Researcher: The target is a PadR family transcriptional regulator from Planctomycetota: MYQRGLRDRDACMRNAIVTAKADWIRATLEPVILETIAGGATYGYDIARAIQVASDGRLLAQEGTLYPALHRLEKRGYLRATWKLSPEGRRRKHYALTAAGRRQLETVREEWASFSRAVNQILGTVHVGIVST

The starting nanobody, numbered sequentially along its chain: EVQLQASGGGLVQAGGSLRLSCAASGSGFFIIYMAWYRQSPGKERELVAKSIFSGSVYADSVKGRFTISNDAAKNTVDLQMNSLKPEDTAVYYCNALYSYTGSSSGGLNGVWGQGTQVTVSS

The two are predicted to dock like this:
Amino acid sequence: MYQRGLRDRDACMRNAIVTAKADWIRATLEPVILETIAGGATYGYDIARAIQVASDGRLLAQEGTLYPALHRLEKRGYLRATWKLSPEGRRRKHYALTAAGRRQLETVREEWASFSRAVNQILGTVHVGIVST
Amino acid sequence: EVQLQASGGGLVQAGGSLRLSCAASGSGFFIIYMAWYRQSPGKERELVAKSIFSGSVYADSVKGRFTISNDAAKNTVDLQMNSLKPEDTAVYYCNALYSYTGSSSGGLNGVWGQGTQVTVSS
Repeated sequence: MYQRGLRDRDACMRNAIVTAKADWIRATLEPVILETIAGGATYGYDIARAIQVASDGRLLAQEGTLYPALHRLEKRGYLRATWKLSPEGRRRKHYALTAAGRRQLETVREEWASFSRAVNQILGTVHVGIVST
Repeated sequence: EVQLQASGGGLVQAGGSLRLSCAASGSGFFIIYMAWYRQSPGKERELVAKSIFSGSVYADSVKGRFTISNDAAKNTVDLQMNSLKPEDTAVYYCNALYSYTGSSSGGLNGVWGQGTQVTVSS
């Protein structure tokens, strides 16, 4: 009788549900960050608020997820960061897209359009993240 | 403070086209979304189309006939209205949600432009 399998399965399924949701946010956050910076957001706080409002609260870019993503984008050369005084007089990192960042954003838009269309075909759902008009 | 200026309304025959434009002016801000609403006499103001960064959302009644587009560098949004019907007759209002750059205490700000009349005759 496999008693270990029953307990392991229950714990694994609960962890898998939480992990899958977190993995989806991590996998999609970087393109969304590039979009918000292209649209004019420049500080981490502005970026987080813009993402939350633009997604009707469905994408929450918490500090523990947002700043590592900004760091990775900067290291890959897609963002340039400088320290500047905010309007309130605090030193904060100001983010801007590089030329490579703008090209990457265009690439990601096209790749996501193709990927999401394929997934929606299999799932039989309308495309939620892409508006065709 | 940010101000919206809308233009492009008018009178057109059914089946015709109009293009509305809205420009946001001011300094030190960025747009989260810009939208067009409309209101007919005796009715509540309703969303027509919303431009969110590179994405768009449309009311069912205008899908396929209206196209919203934006230019983030110019802080403008346009509404191309094709195949107009008499029921599209309304005052059209531009709306924006914006934030001042780097303002953690300023929050999000909504603003409305003045309405522009669109009249579609039979």

Modeller: Every structure here is computed rather than measured, as is every verdict on whether binding rises, falls or holds.

Researcher: Tell me plainly whether Ser104Asp with Gly107Lys, in CDR3, is predicted to help or harm binding.

Modeller: It harms it badly. Ser104 makes backbone hydrogen bonds to target Tyr45 and Glu88. Asp104 instead forms a salt bridge with target Arg92 but sits near the like charge of Glu88, while Lys107 finds no steady partner. The binder shifts and its Ile32 leaves target Val53, possibly outweighing the new bridge.

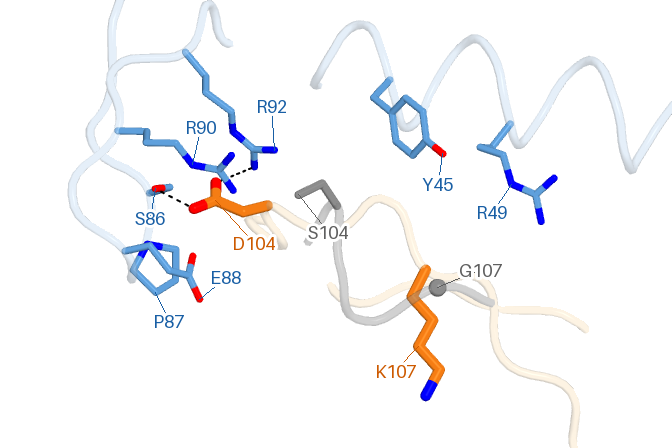
Ser104Asp and Gly107Lys near target Tyr45, Glu88 and Arg92, with old side chains gray, new ones orange and target residues blue. Dashes in these pictures mark polar contacts in a single prediction; the text counts only contacts that most of the models share.

Researcher: If Ser99Gly and Ser104Asp were the only differences from the starting design, our template, would predicted binding remain the same?

Modeller: No, it would decrease. CDR3 position 99 has no stable contact either way. Asp104 gives up serine's backbone bonds and merely rests against target Pro87. The binder shifts again, with the same loss at Ile32.

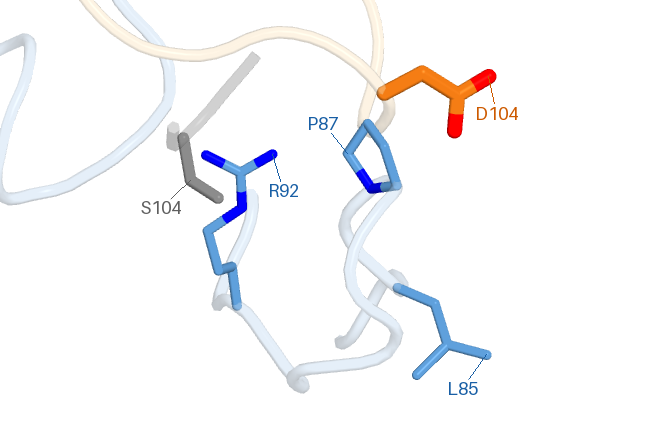
Ser104Asp near target Pro87 and Arg92, with the old binder laid onto the new pose.

Researcher: Would a Tyr33Arg, Ser99Gly variant be expected to bind less well than the template?

Modeller: Yes, far less well. Neither CDR1 position 33 nor position 99 engages the target steadily, before or after, so the contacts don't explain the drop.

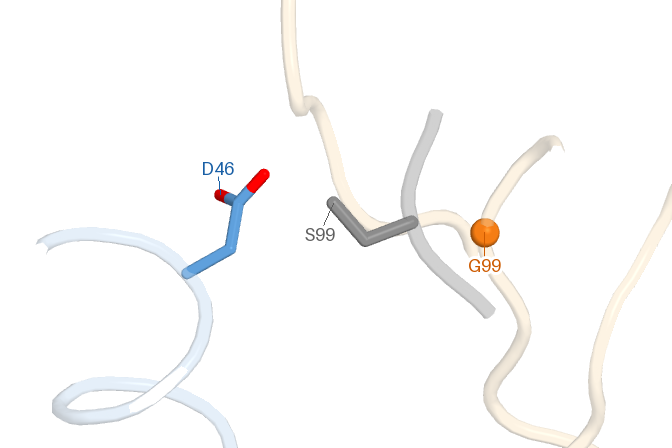
Ser99Gly with target Asp46.

Researcher: Would Tyr58Lys with Ser103His count as affinity-maturing in the predictions?

Modeller: No, it erodes predicted affinity severely. Tyr58 in CDR2 has no lasting contact, and Ser103 in CDR3 only grazes target Tyr45, Asp46 and Glu88. The variant cannot be placed reliably, leaving the cause unclear.

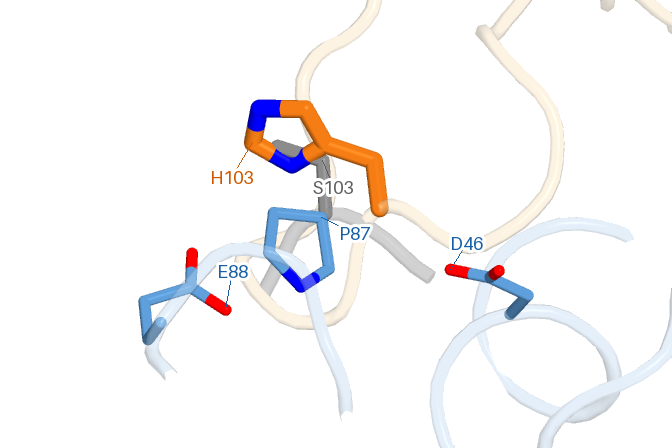
Ser103His with target Asp46, Pro87 and Glu88.

Researcher: Is Tyr33Leu with Leu108Val predicted to help or harm?

Modeller: It helps, and becomes the template. Position 33 still has no steady partner. In CDR3, Val108 keeps leucine's contacts with Arg49 and Val53 on a target helix. Binder Ser103 gains a backbone hydrogen bond to target Arg49, and Ser104 another bond to target Glu88. The shorter valine may let the loop settle, but neither swap is isolated.

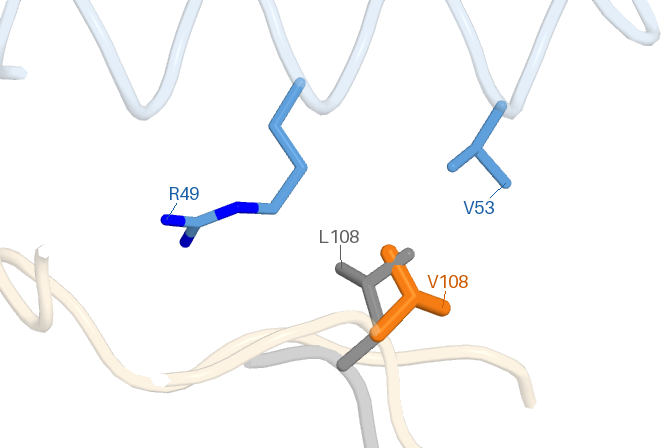
Leu108Val with target Arg49 and Val53.

Researcher: With Leu97Val, Ser104Asp and Gly107Lys as the only differences from this template, would predicted binding stay the same?

Modeller: No, it would increase, and all three carry forward. Val97 in CDR3 brushes target Val53 as leucine does, and Lys107 has no firm contact. The binder shifts, and Asp104 trades serine's bonds to target Glu88 for a salt bridge with Arg92 and hydrogen bonds to the backbone of Tyr45 and Asp46, despite Asp46's like charge. Those residues begin a target helix, where exposed backbone amides often welcome a carboxylate. Binder Lys50 also pairs with target Asp56, and Gly106 bonds to target Asp46. The swaps at 104 and 107 fare badly in the first step, so their setting seems to matter.

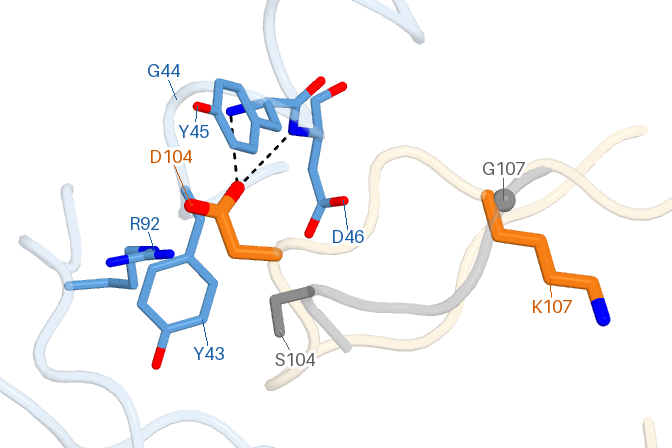
Ser104Asp and Gly107Lys near target Tyr45, Asp46 and Arg92, with the old binder laid onto the new pose.

Researcher: Would a Phe30Gly, Lys107Thr variant bind less well in the predictions?

Modeller: Yes, much less well, with no trustworthy placement. Phe30 in CDR1 covers target Gly39, Gly40 and Ala41, small residues that leave room for a ring. Removing that cover is a plausible cause, since Lys107 has no steady contact to lose, but the swaps come together.

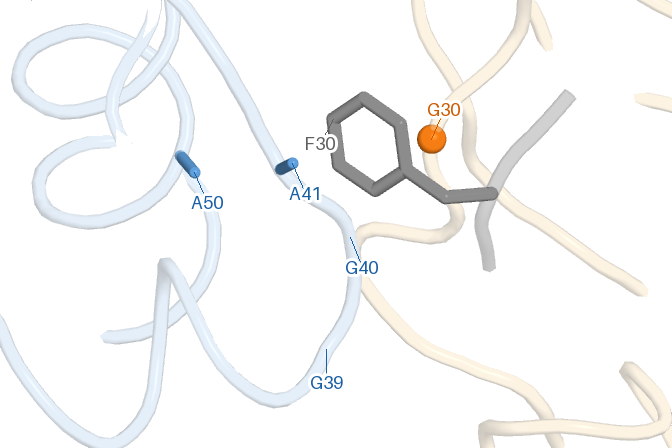
Phe30Gly with target Gly39, Gly40 and Ala41.

Researcher: Would Val108Tyr be expected to mature affinity?

Modeller: No, predicted affinity falls steeply. Tyrosine keeps valine's contacts with target Arg49 and Val53 and adds a hydrogen bond to the backbone of Ala50. However, binder Asp104 loses its hold on target Tyr45 and nears the negative Glu88. The bulky ring probably gains locally while disturbing the rest of the loop.

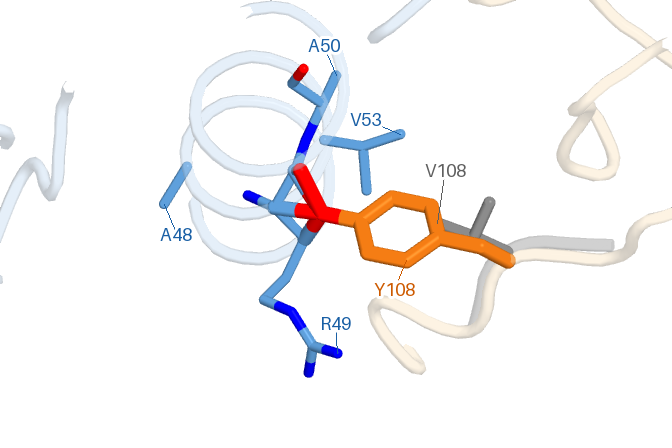
Val108Tyr with target Arg49, Ala50 and Val53.

Researcher: Do Ser54Gly and Tyr100Asp together help or harm predicted binding?

Modeller: They harm it greatly. Ser54 in CDR2 hydrogen-bonds to target Glu35 and Arg109, and glycine, lacking the hydroxyl, only skims Glu35. CDR3 position 100 lightly meets target Asp46 either way, though aspartate brings a like charge. Binder Asp104 also leaves target Tyr43 and Tyr45. Either swap could be responsible.

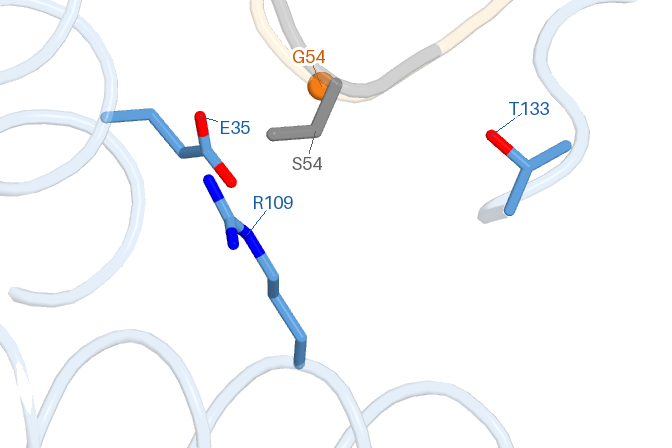
Ser54Gly with target Glu35 and Arg109.

Researcher: If only Ile32Trp, Ser103Tyr and Asp104Ser changed, would computed binding hold?

Modeller: No, it would drop sharply. Ile32 in CDR1 fits against target Ala50, Val53 and Ala54, whereas tryptophan keeps only Ala50. Neither Tyr103 nor Ser104 holds the target, so aspartate's network disappears. The binder shifts and its Ser54 loses target Arg109. Too much changes to single out a cause.

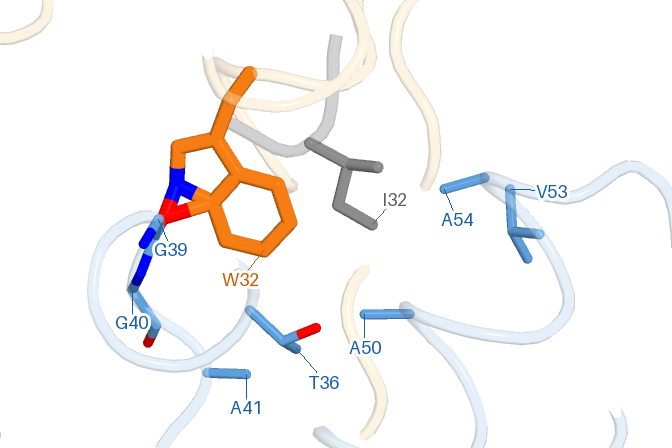
Ile32Trp with target Ala50, Val53 and Ala54.

Researcher: Would Asp104Phe alone be expected to bind less well?

Modeller: Yes, less well. The ring leans on target Arg92 but cannot replace the salt bridge or the bonds to the backbone of Tyr45 and Asp46. Binder Lys50 and Gly106 lose their polar links too. In this template, the site appears to prefer a hydrogen-bond acceptor to hydrophobic bulk.

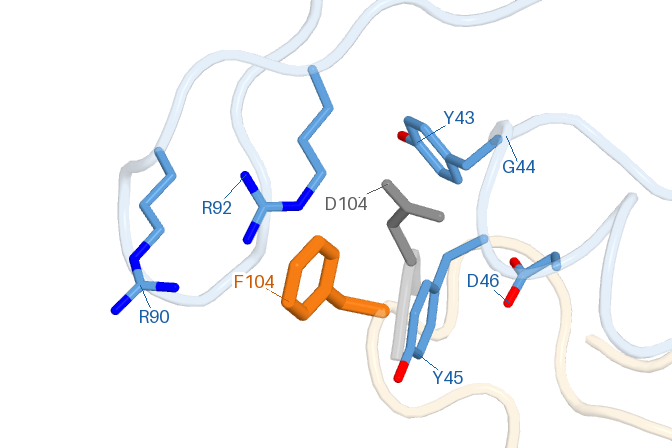
Asp104Phe with target Tyr45, Asp46 and Arg92.

Researcher: Do the predictions class Ile32Tyr, Ile52Leu and Tyr100Asn together as affinity-maturing?

Modeller: No, predicted affinity erodes heavily, and the binder's position becomes uncertain. In the template, Ile32 and CDR2's Ile52 meet the target's hydrophobic helix face around Ala54, while Tyr100 only grazes target Asp46. Reshaping both isoleucines may spoil that fit, though there are no dependable new contacts to check.

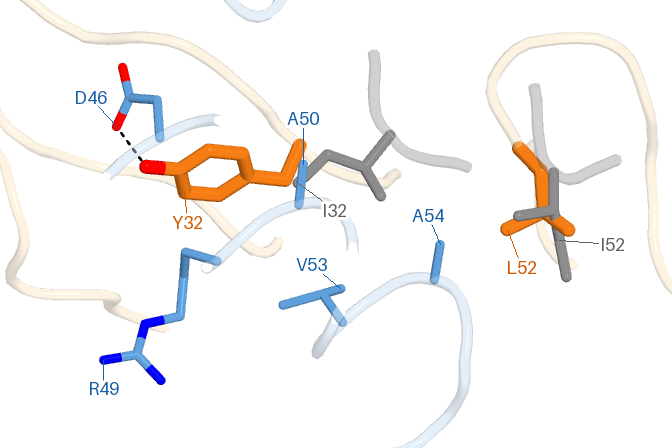
Ile32Tyr and Ile52Leu with target Ala50, Val53 and Ala54.

Researcher: Plainly, is Ser103Gly modelled to help or harm?

Modeller: It harms. Serine makes only glancing contacts, including target Tyr43 and Asp46, and glycine's are similarly faint. Yet the binder shifts, and neighbouring Asp104 loses target Tyr43 and Tyr45. Glycine's flexibility may loosen the stretch that positions the aspartate.

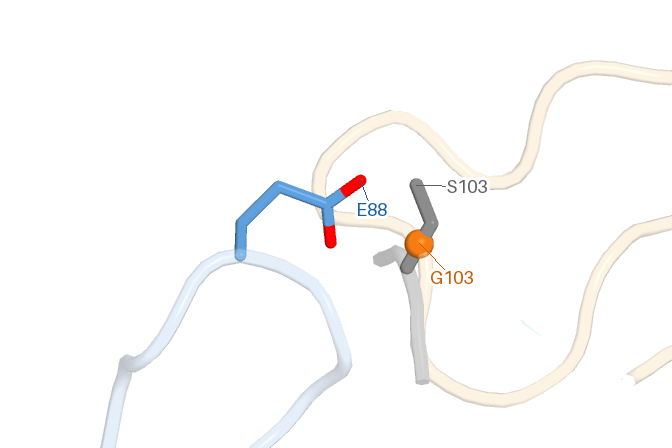
Ser103Gly with target Glu88, with the old binder laid onto the new pose.

Researcher: With just Ile31His and Lys50Asn, would predicted binding remain the same?

Modeller: No, it would fall a long way, with no reliable docking arrangement. Ile31 in CDR1 only brushes target Gly39. Lys50 in CDR2 forms a salt bridge with target Asp56, which neutral asparagine cannot make, but that need not be the cause.

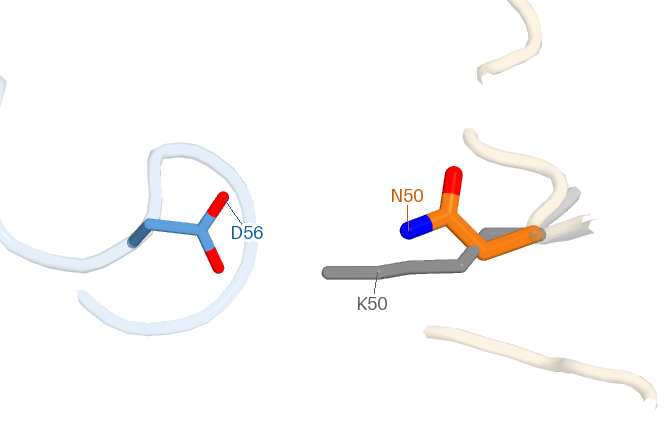
Lys50Asn with target Asp56, with the variant laid onto the template's pose.

Researcher: Would Ser99Gly on its own bind less well in the predictions?

Modeller: No, it is predicted to bind better, and joins the template. Neither residue holds the target directly. Binder Phe30 regains contact with target Asp46, while Lys50's salt bridge disappears, so that bridge looks dispensable. Glycine may ease the loop's shape here. Its earlier poor showings involve other swaps and a different template.

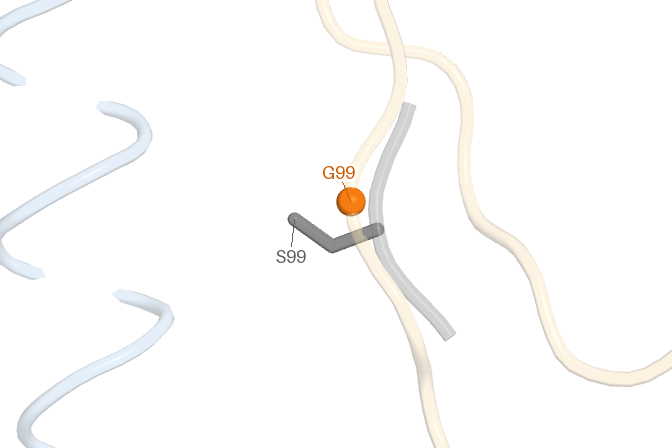
Ser99Gly, with no target residue close enough to be drawn.

Researcher: Would Ser105Asp be a predicted affinity-maturing change?

Modeller: No, it erodes predicted affinity. Ser105 in CDR3 lightly touches target Tyr45 and Asp46, while aspartate keeps no steady contact, and binder Phe30 loses target Ala50. Another negative charge near Asp46 may be unwelcome.

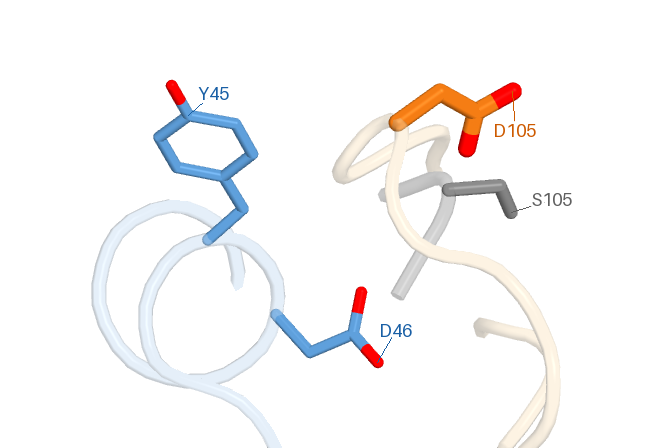
Ser105Asp with target Tyr45 and Asp46.

Researcher: Which design comes out best overall?

Modeller: The one carrying Tyr33Leu, Leu97Val, Ser99Gly, Ser104Asp, Gly107Lys and Leu108Val. It is predicted to bind far better than the start, with a confidently modelled interface: EVQLQASGGGLVQAGGSLRLSCAASGSGFFIILMAWYRQSPGKERELVAKSIFSGSVYADSVKGRFTISNDAAKNTVDLQMNSLKPEDTAVYYCNAVYGYTGSDSGKVNGVWGQGTQVTVSS

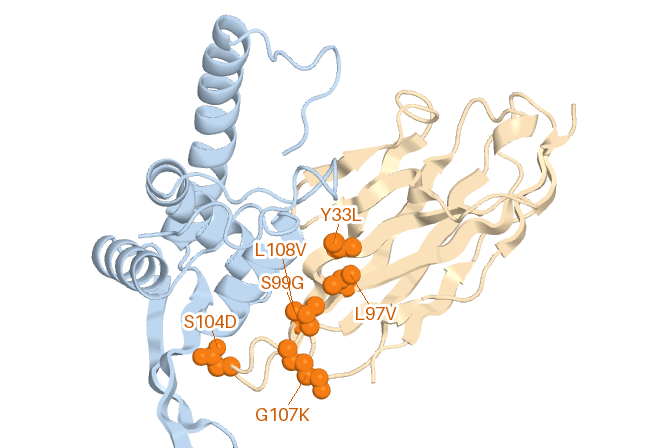
The whole final complex, with the target pale blue, the binder pale orange and side chains that differ from the start as orange spheres.

Researcher: What does this target want from a binder?

Modeller: The predictions favor hydrophobic cover over its small and nonpolar residues. Binder Phe30 lies over target Gly40, Ala41 and Ala50, and Phe53 over target Thr36, Gly39 and Ala54. Binder Ile32, Ile52 and Val108 supply compact aliphatic side chains along the target helix from Arg49 to Ala54.

Polar anchors complete the site. Binder Ser54 offers a hydroxyl to target Glu35 and Arg109, and Gly106 a backbone bond to target Asp46. Binder Asp104 lies against target Arg92 and bonds to the backbone of Tyr45 and Asp46, though aspartate appears to suit only a loop that can seat it there. Glycine is favored at 99 in that setting, and serine at 103 and 105.

The predictions argue against an aromatic ring at 104 or 108, glycine at 103 and aspartate at 105. Less certainly, because those swaps come in combinations, they discourage enlarging Ile32 or stripping the side chain from Phe30 or Ser54.